Antibody Fv substitutions against an addiction module antidote protein

The site on this target, an addiction module antidote protein from Gammaproteobacteria, posed a mixed chemical problem. Its helices presented aromatic and aliphatic side chains alongside several acidic ones, and a loop offered exposed backbone. A binder had to cover nonpolar surface without leaving buried charges or hydrogen-bonding groups unpaired.

The target sequence was: MTKVNAKRVNEITGDYEAWLISHLKNKKAALAHLQVALDEYQQDGDREAFMLSLRHVAIAQGGIAHLANETHLNRENLYRLLSGKGNPTLETLTTILRGMGMRIKLAVA

The starting antibody Fv was: VH: QVQLVQSGAEVKKPGASVKVSCKAFGYSFAHNLLHWVRQAPGQGLEWVGWIFPLDGDTRYAQKFQGRVTMTRDTSISTAYMELSRLRSDDTAVYYCARIRSSLGPRFHSWGQGTMVTVSS VL: DIQMTQSPSSVSASVGDRVTIACQASQYISNYLNWYQQRPGKAPQLLIYAASSLGSGVPSRFSGSGSGTDFTLTINSLQPEDFATYYCQQQLTFSLTFGGGTKLEIK

The predicted pose of the binder on its target:
């Protein structure tokens, strides 16, 4: 709490991203966004893109710190995971989703 | 395979309007911003605006405020850009483009472009 | 709007040369900077995103660097197919803006 991390000071959120996060505060919109992201992941295998979409929803639905507290996940690991570098286990993914009031359902392709 | 297919070339007189279409394939049209960018002959690229097809929200470059209207029909995954009160310096190729600022290269797609020529 | 100043406006170089193109933003844009390659008569193609990340299928002879306001595109060992116009583009704001372009001519 003493010195602002120079990395944080230089990090800013673009207008598009801020606009998106604002729209994702609605739970139904957030769910639809994640469903689209998951469908796109199934088509192209781009995990980083999916994890970034999950990050945006996590921020919009109360913040990453709140989610870590709700799920009892290690805070530092959750931030790392949601930066696009992570590859969550199925358990971790379902825990994150449940923390945001969501669950996985399968549909016929 | 993501693809953006635009309507054909248009020739218009000054004062008229033009409406260019852009049909999207291979991704969720409703949930992705779609940009319009133009390029006058021999010139650089110029952003016109974007539309969010789900709810129709738009943002236009200040230069085009009052002359451009962007719309869509999500049932046919098609976006439209209408430019009114045309003048000769509106002569350009108009592109639709999916540009996702935070998600990397797989989400960058450009239409083939639509030449709009404005002449007396 | 954020102005993007690109230099040079054109460059002539030989196959095998190293070419550097500069782009400067009128204000801080972090790493919200893309580079495009545009061949005559074609739509622009993504070359670099997030200032330094290669687009899909882009050869490793292309690299991007910089952050904040000053950015560079470098082509190491220029090839004949690199004849094109190159644009930088900021994406920090809703009003996307492009540099004026750099036309690369192969001697």
């Amino acid at each position: 709490m003493t010195k602002v991390n120079a990395k944080r000071v230089n990090e800013i959120t673009g207008d598009y991203e801020a606009w998106l996060i604002s729209h994702l505060k609605n739970k139904k919109a957030a769910l639809a966004h994640l469903q689209v992201a998951l469908d796109e992941y199934q088509q192209d295998g781009d995990r980083e893109a999916f994890m970034l979409s999950l990050r945006h929803v996590a921020i919009a639905q109360g913040g990453i710190a709140h989610l870590a507290n709700e799920t009892h996940l290690n805070r530092e690991n959750l931030y790392r995971l949601l930066s696009g570098k992570g590859n969550p286990t199925l358990e971790t993914l379902t825990t994150i989703l449940r923390g945001m009031g969501m669950r996985i359902k399968l549909a016929v392709a | 395979q993501v693809q953006l297919v635009q309507s054909g070339a248009e020739v218009k007189k000054p004062g008229a309007s033009v409406k260019v279409s852009c049909k999207a394939f291979g991704y969720s049209f409703a949930h992705n911003l779609l940009h319009w960018v133009r390029q006058a002959p021999g010139q650089g690229l110029e952003w016109v605006g974007w539309i969010f097809p789900l709810d129709g929200d738009t943002r236009y470059a200040q230069k085009f405020q009052g002359r451009v209207t962007m719309t869509r029909d999500t049932s046919i995954s098609t976006a439209y850009m209408e430019l009114s009160r045309l003048r000769s310096d509106d002569t350009a190729v108009y592109y639709c483009a999916r540009i996702r600022s935070s998600l990397g290269p797989r989400f960058h797609s450009w239409g083939q472009g639509t030449m709009v020529t404005v002449s007396s | 709007d954020i102005q993007m100043t690109q230099s040079p406006s054109s460059v002539s170089a030989s196959v095998g040369d190293r070419v550097t193109i500069a782009c400067q933003a009128s204000q801080y844009i972090s790493n919200y900077l893309n580079w495009y390659q545009q061949r005559p008569g074609k739509a622009p193609q993504l070359l670099i995103y997030a200032a330094s990340s290669l687009g899909s299928g882009v050869p490793s002879r292309f690299s991007g660097s910089g952050s904040g306001t000053d950015f560079t595109l470098t082509i190491n060992s220029l090839q004949p197919e690199d004849f094109a116009t190159y644009y930088c583009q900021q994406q920090l704001t809703f009003s996307l803006t492009f540099g004026g372009g750099t036309k690369l001519e192969i001697k």

Every binding outcome here was inferred from computed structures, and nothing was measured. Numbering runs sequentially along each chain, and binder residues are labelled heavy or light. Each step made one substitution in the working design, the best design up to that point, and was compared with it.

In step 1, light L92N in CDR-L3 ranked far worse. The leucine had formed a backbone-to-backbone hydrogen bond with target D15, but with asparagine the complex could not be modelled reliably. Asparagine has the same backbone groups, so that bond alone did not explain the result; the loss of a nonpolar side chain may have mattered.

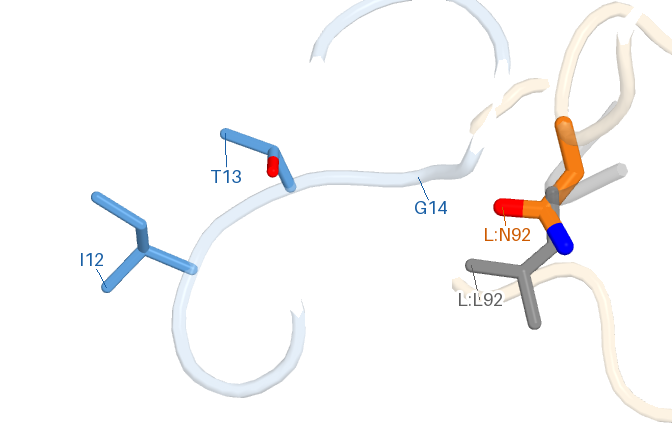
Light L92N is shown with target I12, T13 and G14, with the old side chain in gray, the new one in orange and target residues in blue. Dashes in these pictures mark polar contacts in a single prediction; some don't hold up in repeat predictions, and the text doesn't count them.

Step 2 introduced light F94H in the same loop, and computed binding went down sharply. The phenylalanine had rested against target D15, Y16 and W19 while its backbone hydrogen-bonded to D15. The histidine variant gave no dependable binding geometry. Its smaller, more polar ring was probably a poor partner for the two target aromatics.

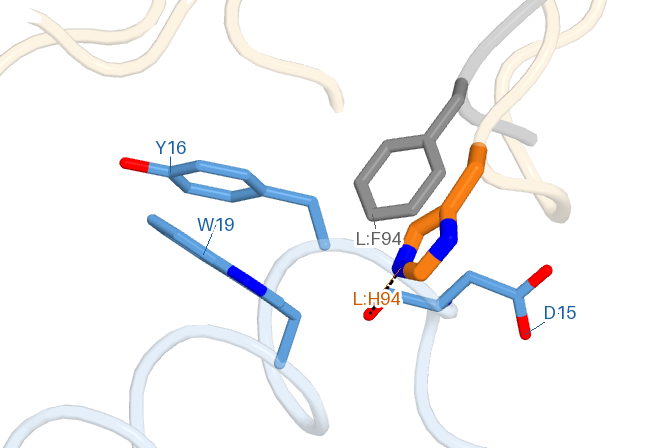
Light F94H is shown with target D15, Y16 and W19.

Light F94L, in step 3, ranked worse. Again the binder's placement was uncertain, leaving no new contacts to compare. Leucine is nonpolar but lacks a flat ring, which suggested that hydrophobicity alone was insufficient beside target Y16 and W19.

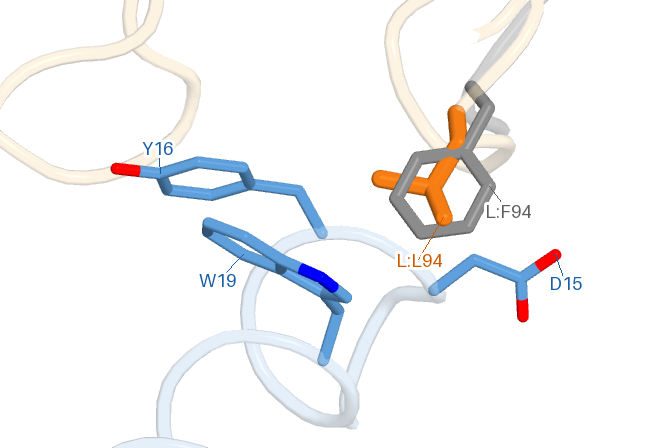
Light F94L is shown beside target D15, Y16 and W19.

Step 4, heavy F52M in CDR-H2, made the design far less likely to bind, by the model. The original ring had lain against target W19, whereas methionine yielded no trustworthy arrangement of the complex. A flexible chain may have been unable to replace a rigid aromatic surface against the tryptophan. The starting Fv remained the working design.

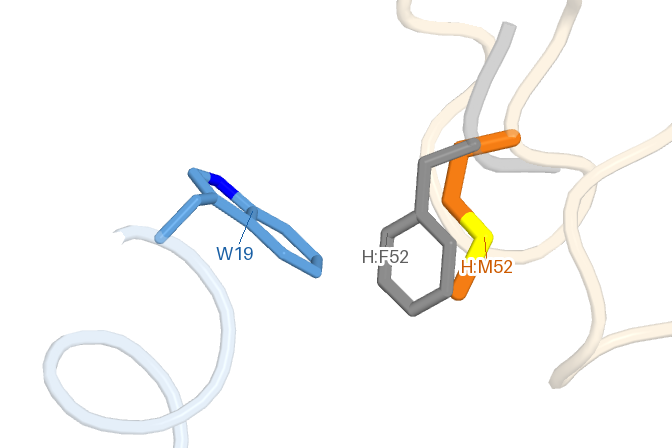
Heavy F52M is shown with target W19.

In step 5, heavy S101R in CDR-H3 ranked far better and became the working design. Serine had only grazed target Y16. Arginine reached target L20 and H33 and hydrogen-bonded to the histidine, plausibly because it combines a long nonpolar stem with a polar tip.

The binder also shifted on the target. Heavy N32 gained a hydrogen bond to target E40, and heavy R100 gained salt bridges to target D44 and D46. Heavy R106 lost its packing against those aspartates, as did light S30 against target I12. The improvement may therefore have reflected the rearrangement as well as the local contacts.

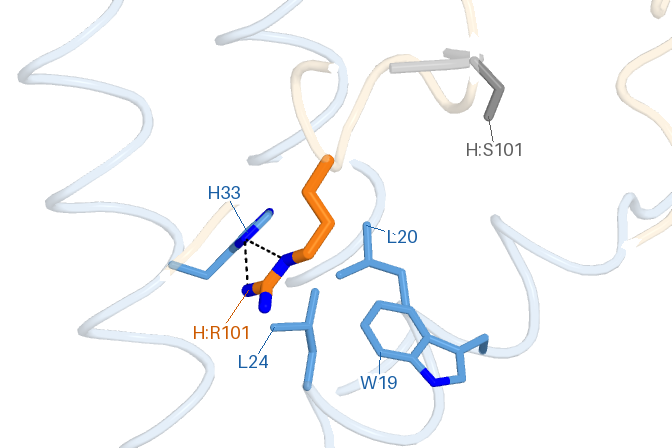
Heavy S101R is shown with target W19, L20, L24 and H33, with the old binder laid onto the new pose.

Step 6 made the substitution heavy R101L, and computed binding went up. Leucine kept the contacts with target L20 and H33 and added W19. The hydrogen bond to target H33 disappeared, as did a salt bridge between heavy R98 and target E40. Nonpolar fit thus appeared more valuable at this position than charge or hydrogen bonding. Heavy L101 was carried forward in the working design.

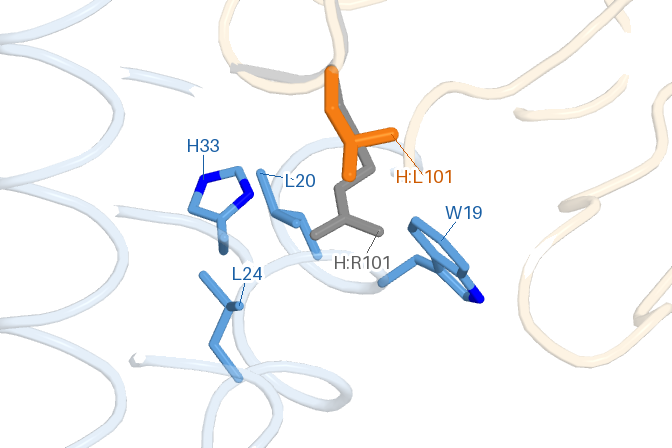
Heavy R101L is shown with target W19, L20, L24 and H33.

With light T93S in CDR-L3, step 7 ranked worse. Threonine had made only marginal contact with target D15 and Y16, and serine brushed D15 alone. Larger changes lay elsewhere: heavy H35 and W50 lost their contacts with target Y16, which instead met heavy I99 and the backbone of heavy L101. The salt bridge from heavy R98 to target E40 returned. The threonine methyl may have helped indirectly, by maintaining the arrangement around the tyrosine.

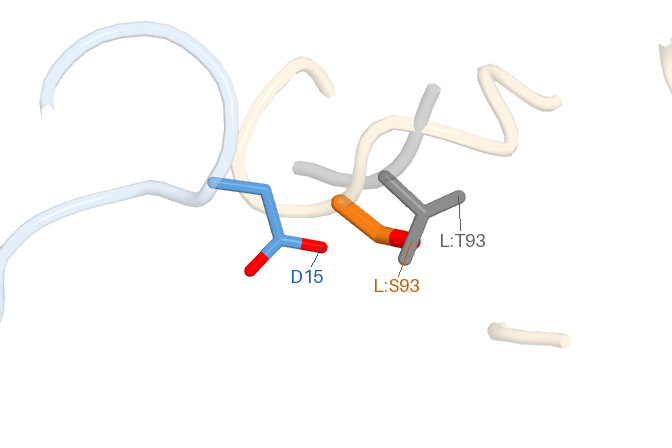
Light T93S is shown with target D15.

Heavy F52Y, in step 8, left computed binding essentially unchanged and was not kept. In the working design, phenylalanine contacted target W19 and H23, while tyrosine retained only W19. Together with the methionine result on the starting Fv, this suggested that an aromatic ring against the tryptophan mattered and that an added hydroxyl was tolerated.

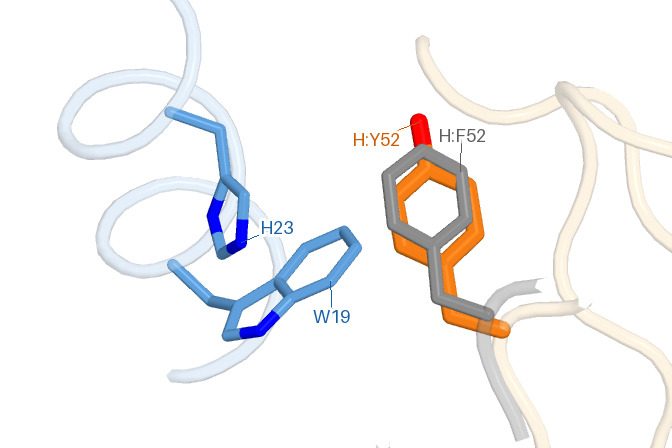
Heavy F52Y is shown beside target W19 and H23.

Step 9 placed heavy L33P in CDR-H1, and the model judged the design less likely to bind. Leucine had touched both target Y16 and W19, but proline reached only Y16. That tyrosine again traded contacts with heavy H35 and W50 for heavy I99 and L101, and heavy S102 lost its hydrogen bond to target S53. Proline's shorter reach and constrained backbone could each have contributed.

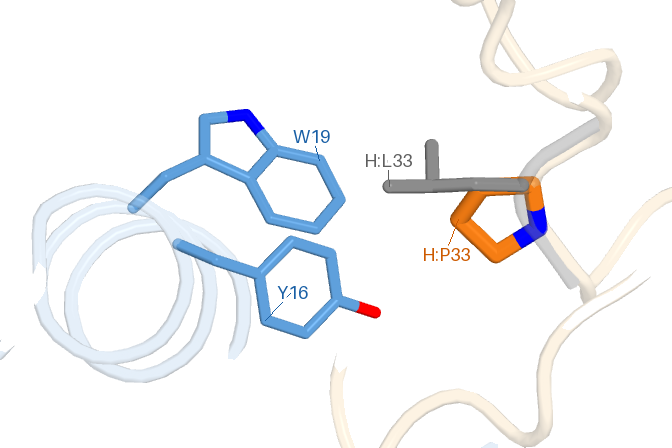
Heavy L33P is shown with target Y16 and W19.

In step 10, heavy H31M in CDR-H1 ranked about level with the working design, and histidine was retained. Methionine preserved the contact with target V36 and extended to A32. Either side chain apparently covered the valine adequately, and the extra nonpolar contact brought no clear predicted benefit.

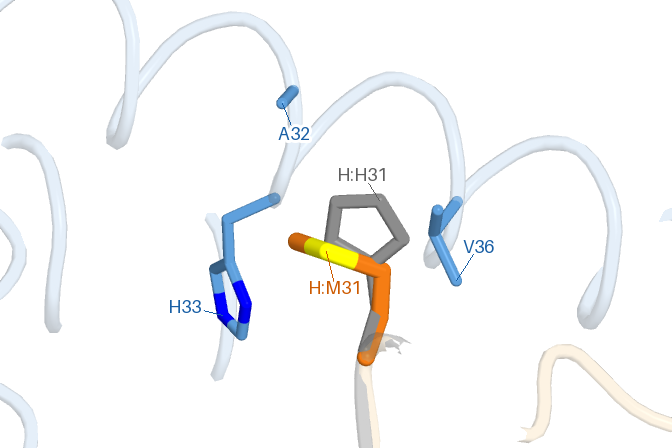
Heavy H31M is shown with target A32, H33 and V36.

Step 11 introduced light L92F, and computed binding went down. In the working design, leucine sat against target I12 and made its backbone hydrogen bond with D15. Phenylalanine lost both interactions and only skimmed target G14, while heavy H35 and W50 lost contact with target Y16. With asparagine also disfavored, the position seemed to need a nonpolar side chain of moderate size.

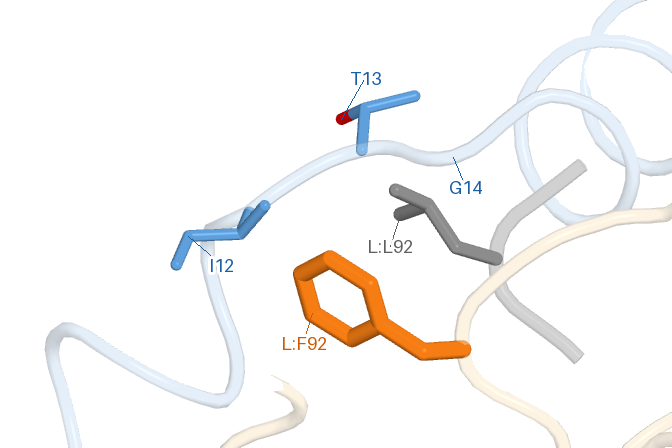
Light L92F is shown beside target I12, T13 and G14.

Light F94M, in step 12, ranked worse. Methionine still contacted target D15, Y16 and W19 and kept the backbone hydrogen bond to D15, but lost the one to Y16. Target Y16 once more exchanged heavy H35 and W50 for heavy I99 and L101. Since histidine and leucine had also ranked below phenylalanine, a large nonpolar ring seemed the best match here.

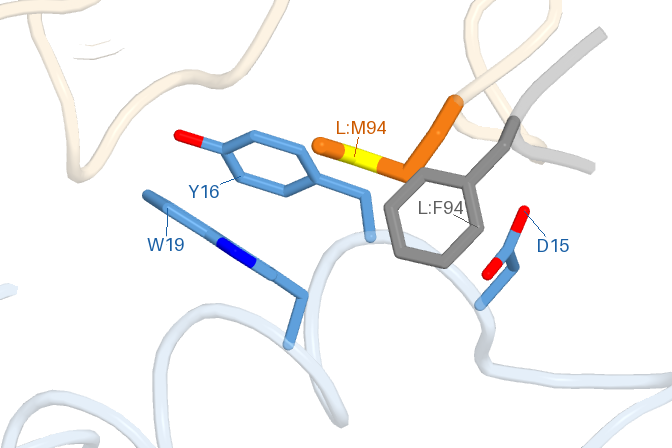
Light F94M is shown with target D15, Y16 and W19.

After light S30Q in CDR-L1, in step 13, the design was about as likely to bind as before, by the model. Serine had scarcely reached target N10 and I12. Glutamine lay against target E11 and I12 and hydrogen-bonded to the I12 backbone. The cost of ordering a longer polar side chain may have offset these gains, and serine stayed.

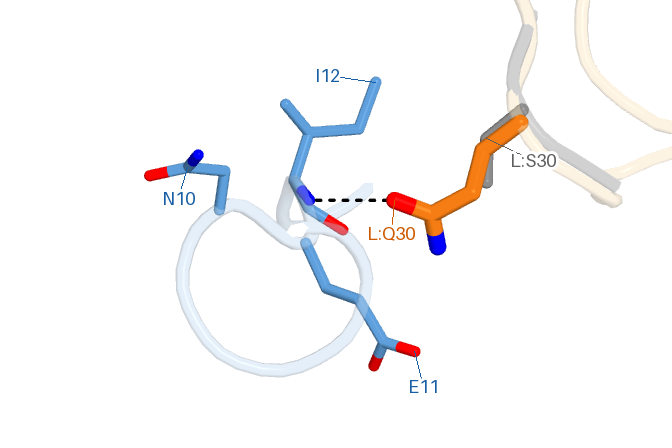
Light S30Q is shown with target N10, E11 and I12.

Step 14 made the substitution heavy L103Y in CDR-H3, and computed binding held roughly steady. Leucine had contacted only target A49. Tyrosine spread across target D46, E48, A49 and L52, hydrogen-bonding to D46 and the A49 backbone. Meanwhile, heavy R100 and S102 gained contact with target A49, and heavy S102 lost its packing against target L52 and S53. Gains and losses may have balanced, and the substitution was not adopted.

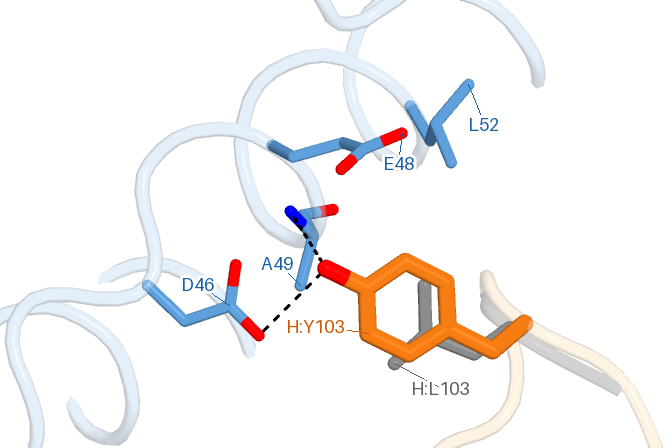
Heavy L103Y is shown with target D46, E48, A49 and L52.

In step 15, heavy L101F ranked far worse. Phenylalanine touched target W19, L20 and H33, just as leucine had. Heavy R98 also regained its salt bridge to target E40, and light Y32 its hydrogen bond to target E17. The contacts did not explain the drop, although a rigid ring might have fitted less well than leucine or flexible arginine.

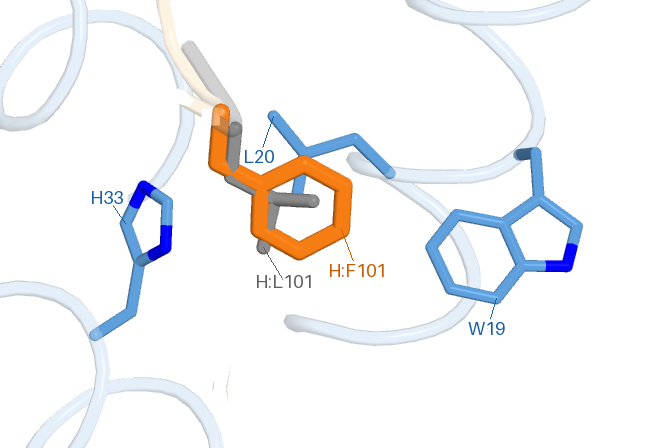
Heavy L101F is shown with target W19, L20, L24 and H33.

The best design overall came from step 6 and differed from the start only by heavy S101L. It ranked far better than the starting Fv, and its interface was predicted with confidence.

Its sequence was: VH: QVQLVQSGAEVKKPGASVKVSCKAFGYSFAHNLLHWVRQAPGQGLEWVGWIFPLDGDTRYAQKFQGRVTMTRDTSISTAYMELSRLRSDDTAVYYCARIRLSLGPRFHSWGQGTMVTVSS VL: DIQMTQSPSSVSASVGDRVTIACQASQYISNYLNWYQQRPGKAPQLLIYAASSLGSGVPSRFSGSGSGTDFTLTINSLQPEDFATYYCQQQLTFSLTFGGGTKLEIK

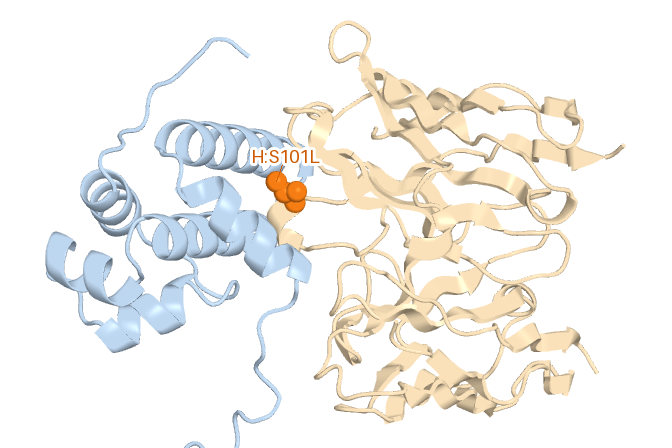
The whole final complex is shown with the target in pale blue, the binder in pale orange and the side chain that differs from the start as orange spheres.

Overall, the predictions favored close nonpolar packing around target Y16, W19 and L20. They preferred leucine at heavy 101, phenylalanine at light 94, phenylalanine or tyrosine at heavy 52, and leucine over proline at heavy 33. Along the target loop, they favored light L92, with its backbone bond to target D15, and light T93 beside it. In the best model, heavy H35 and W50 also held target Y16, and heavy R100 paired with target E40, D44 and D46, although these binder positions were never varied.

Extra contacts at heavy 31, heavy 103 and light 30 made little predicted difference. The changes to avoid, by the model, were serine or phenylalanine at heavy 101, a polar or bulky residue at light 92, removal of the six-membered ring at heavy 52 or light 94, and substitutions that drew target Y16 away from heavy H35 and W50.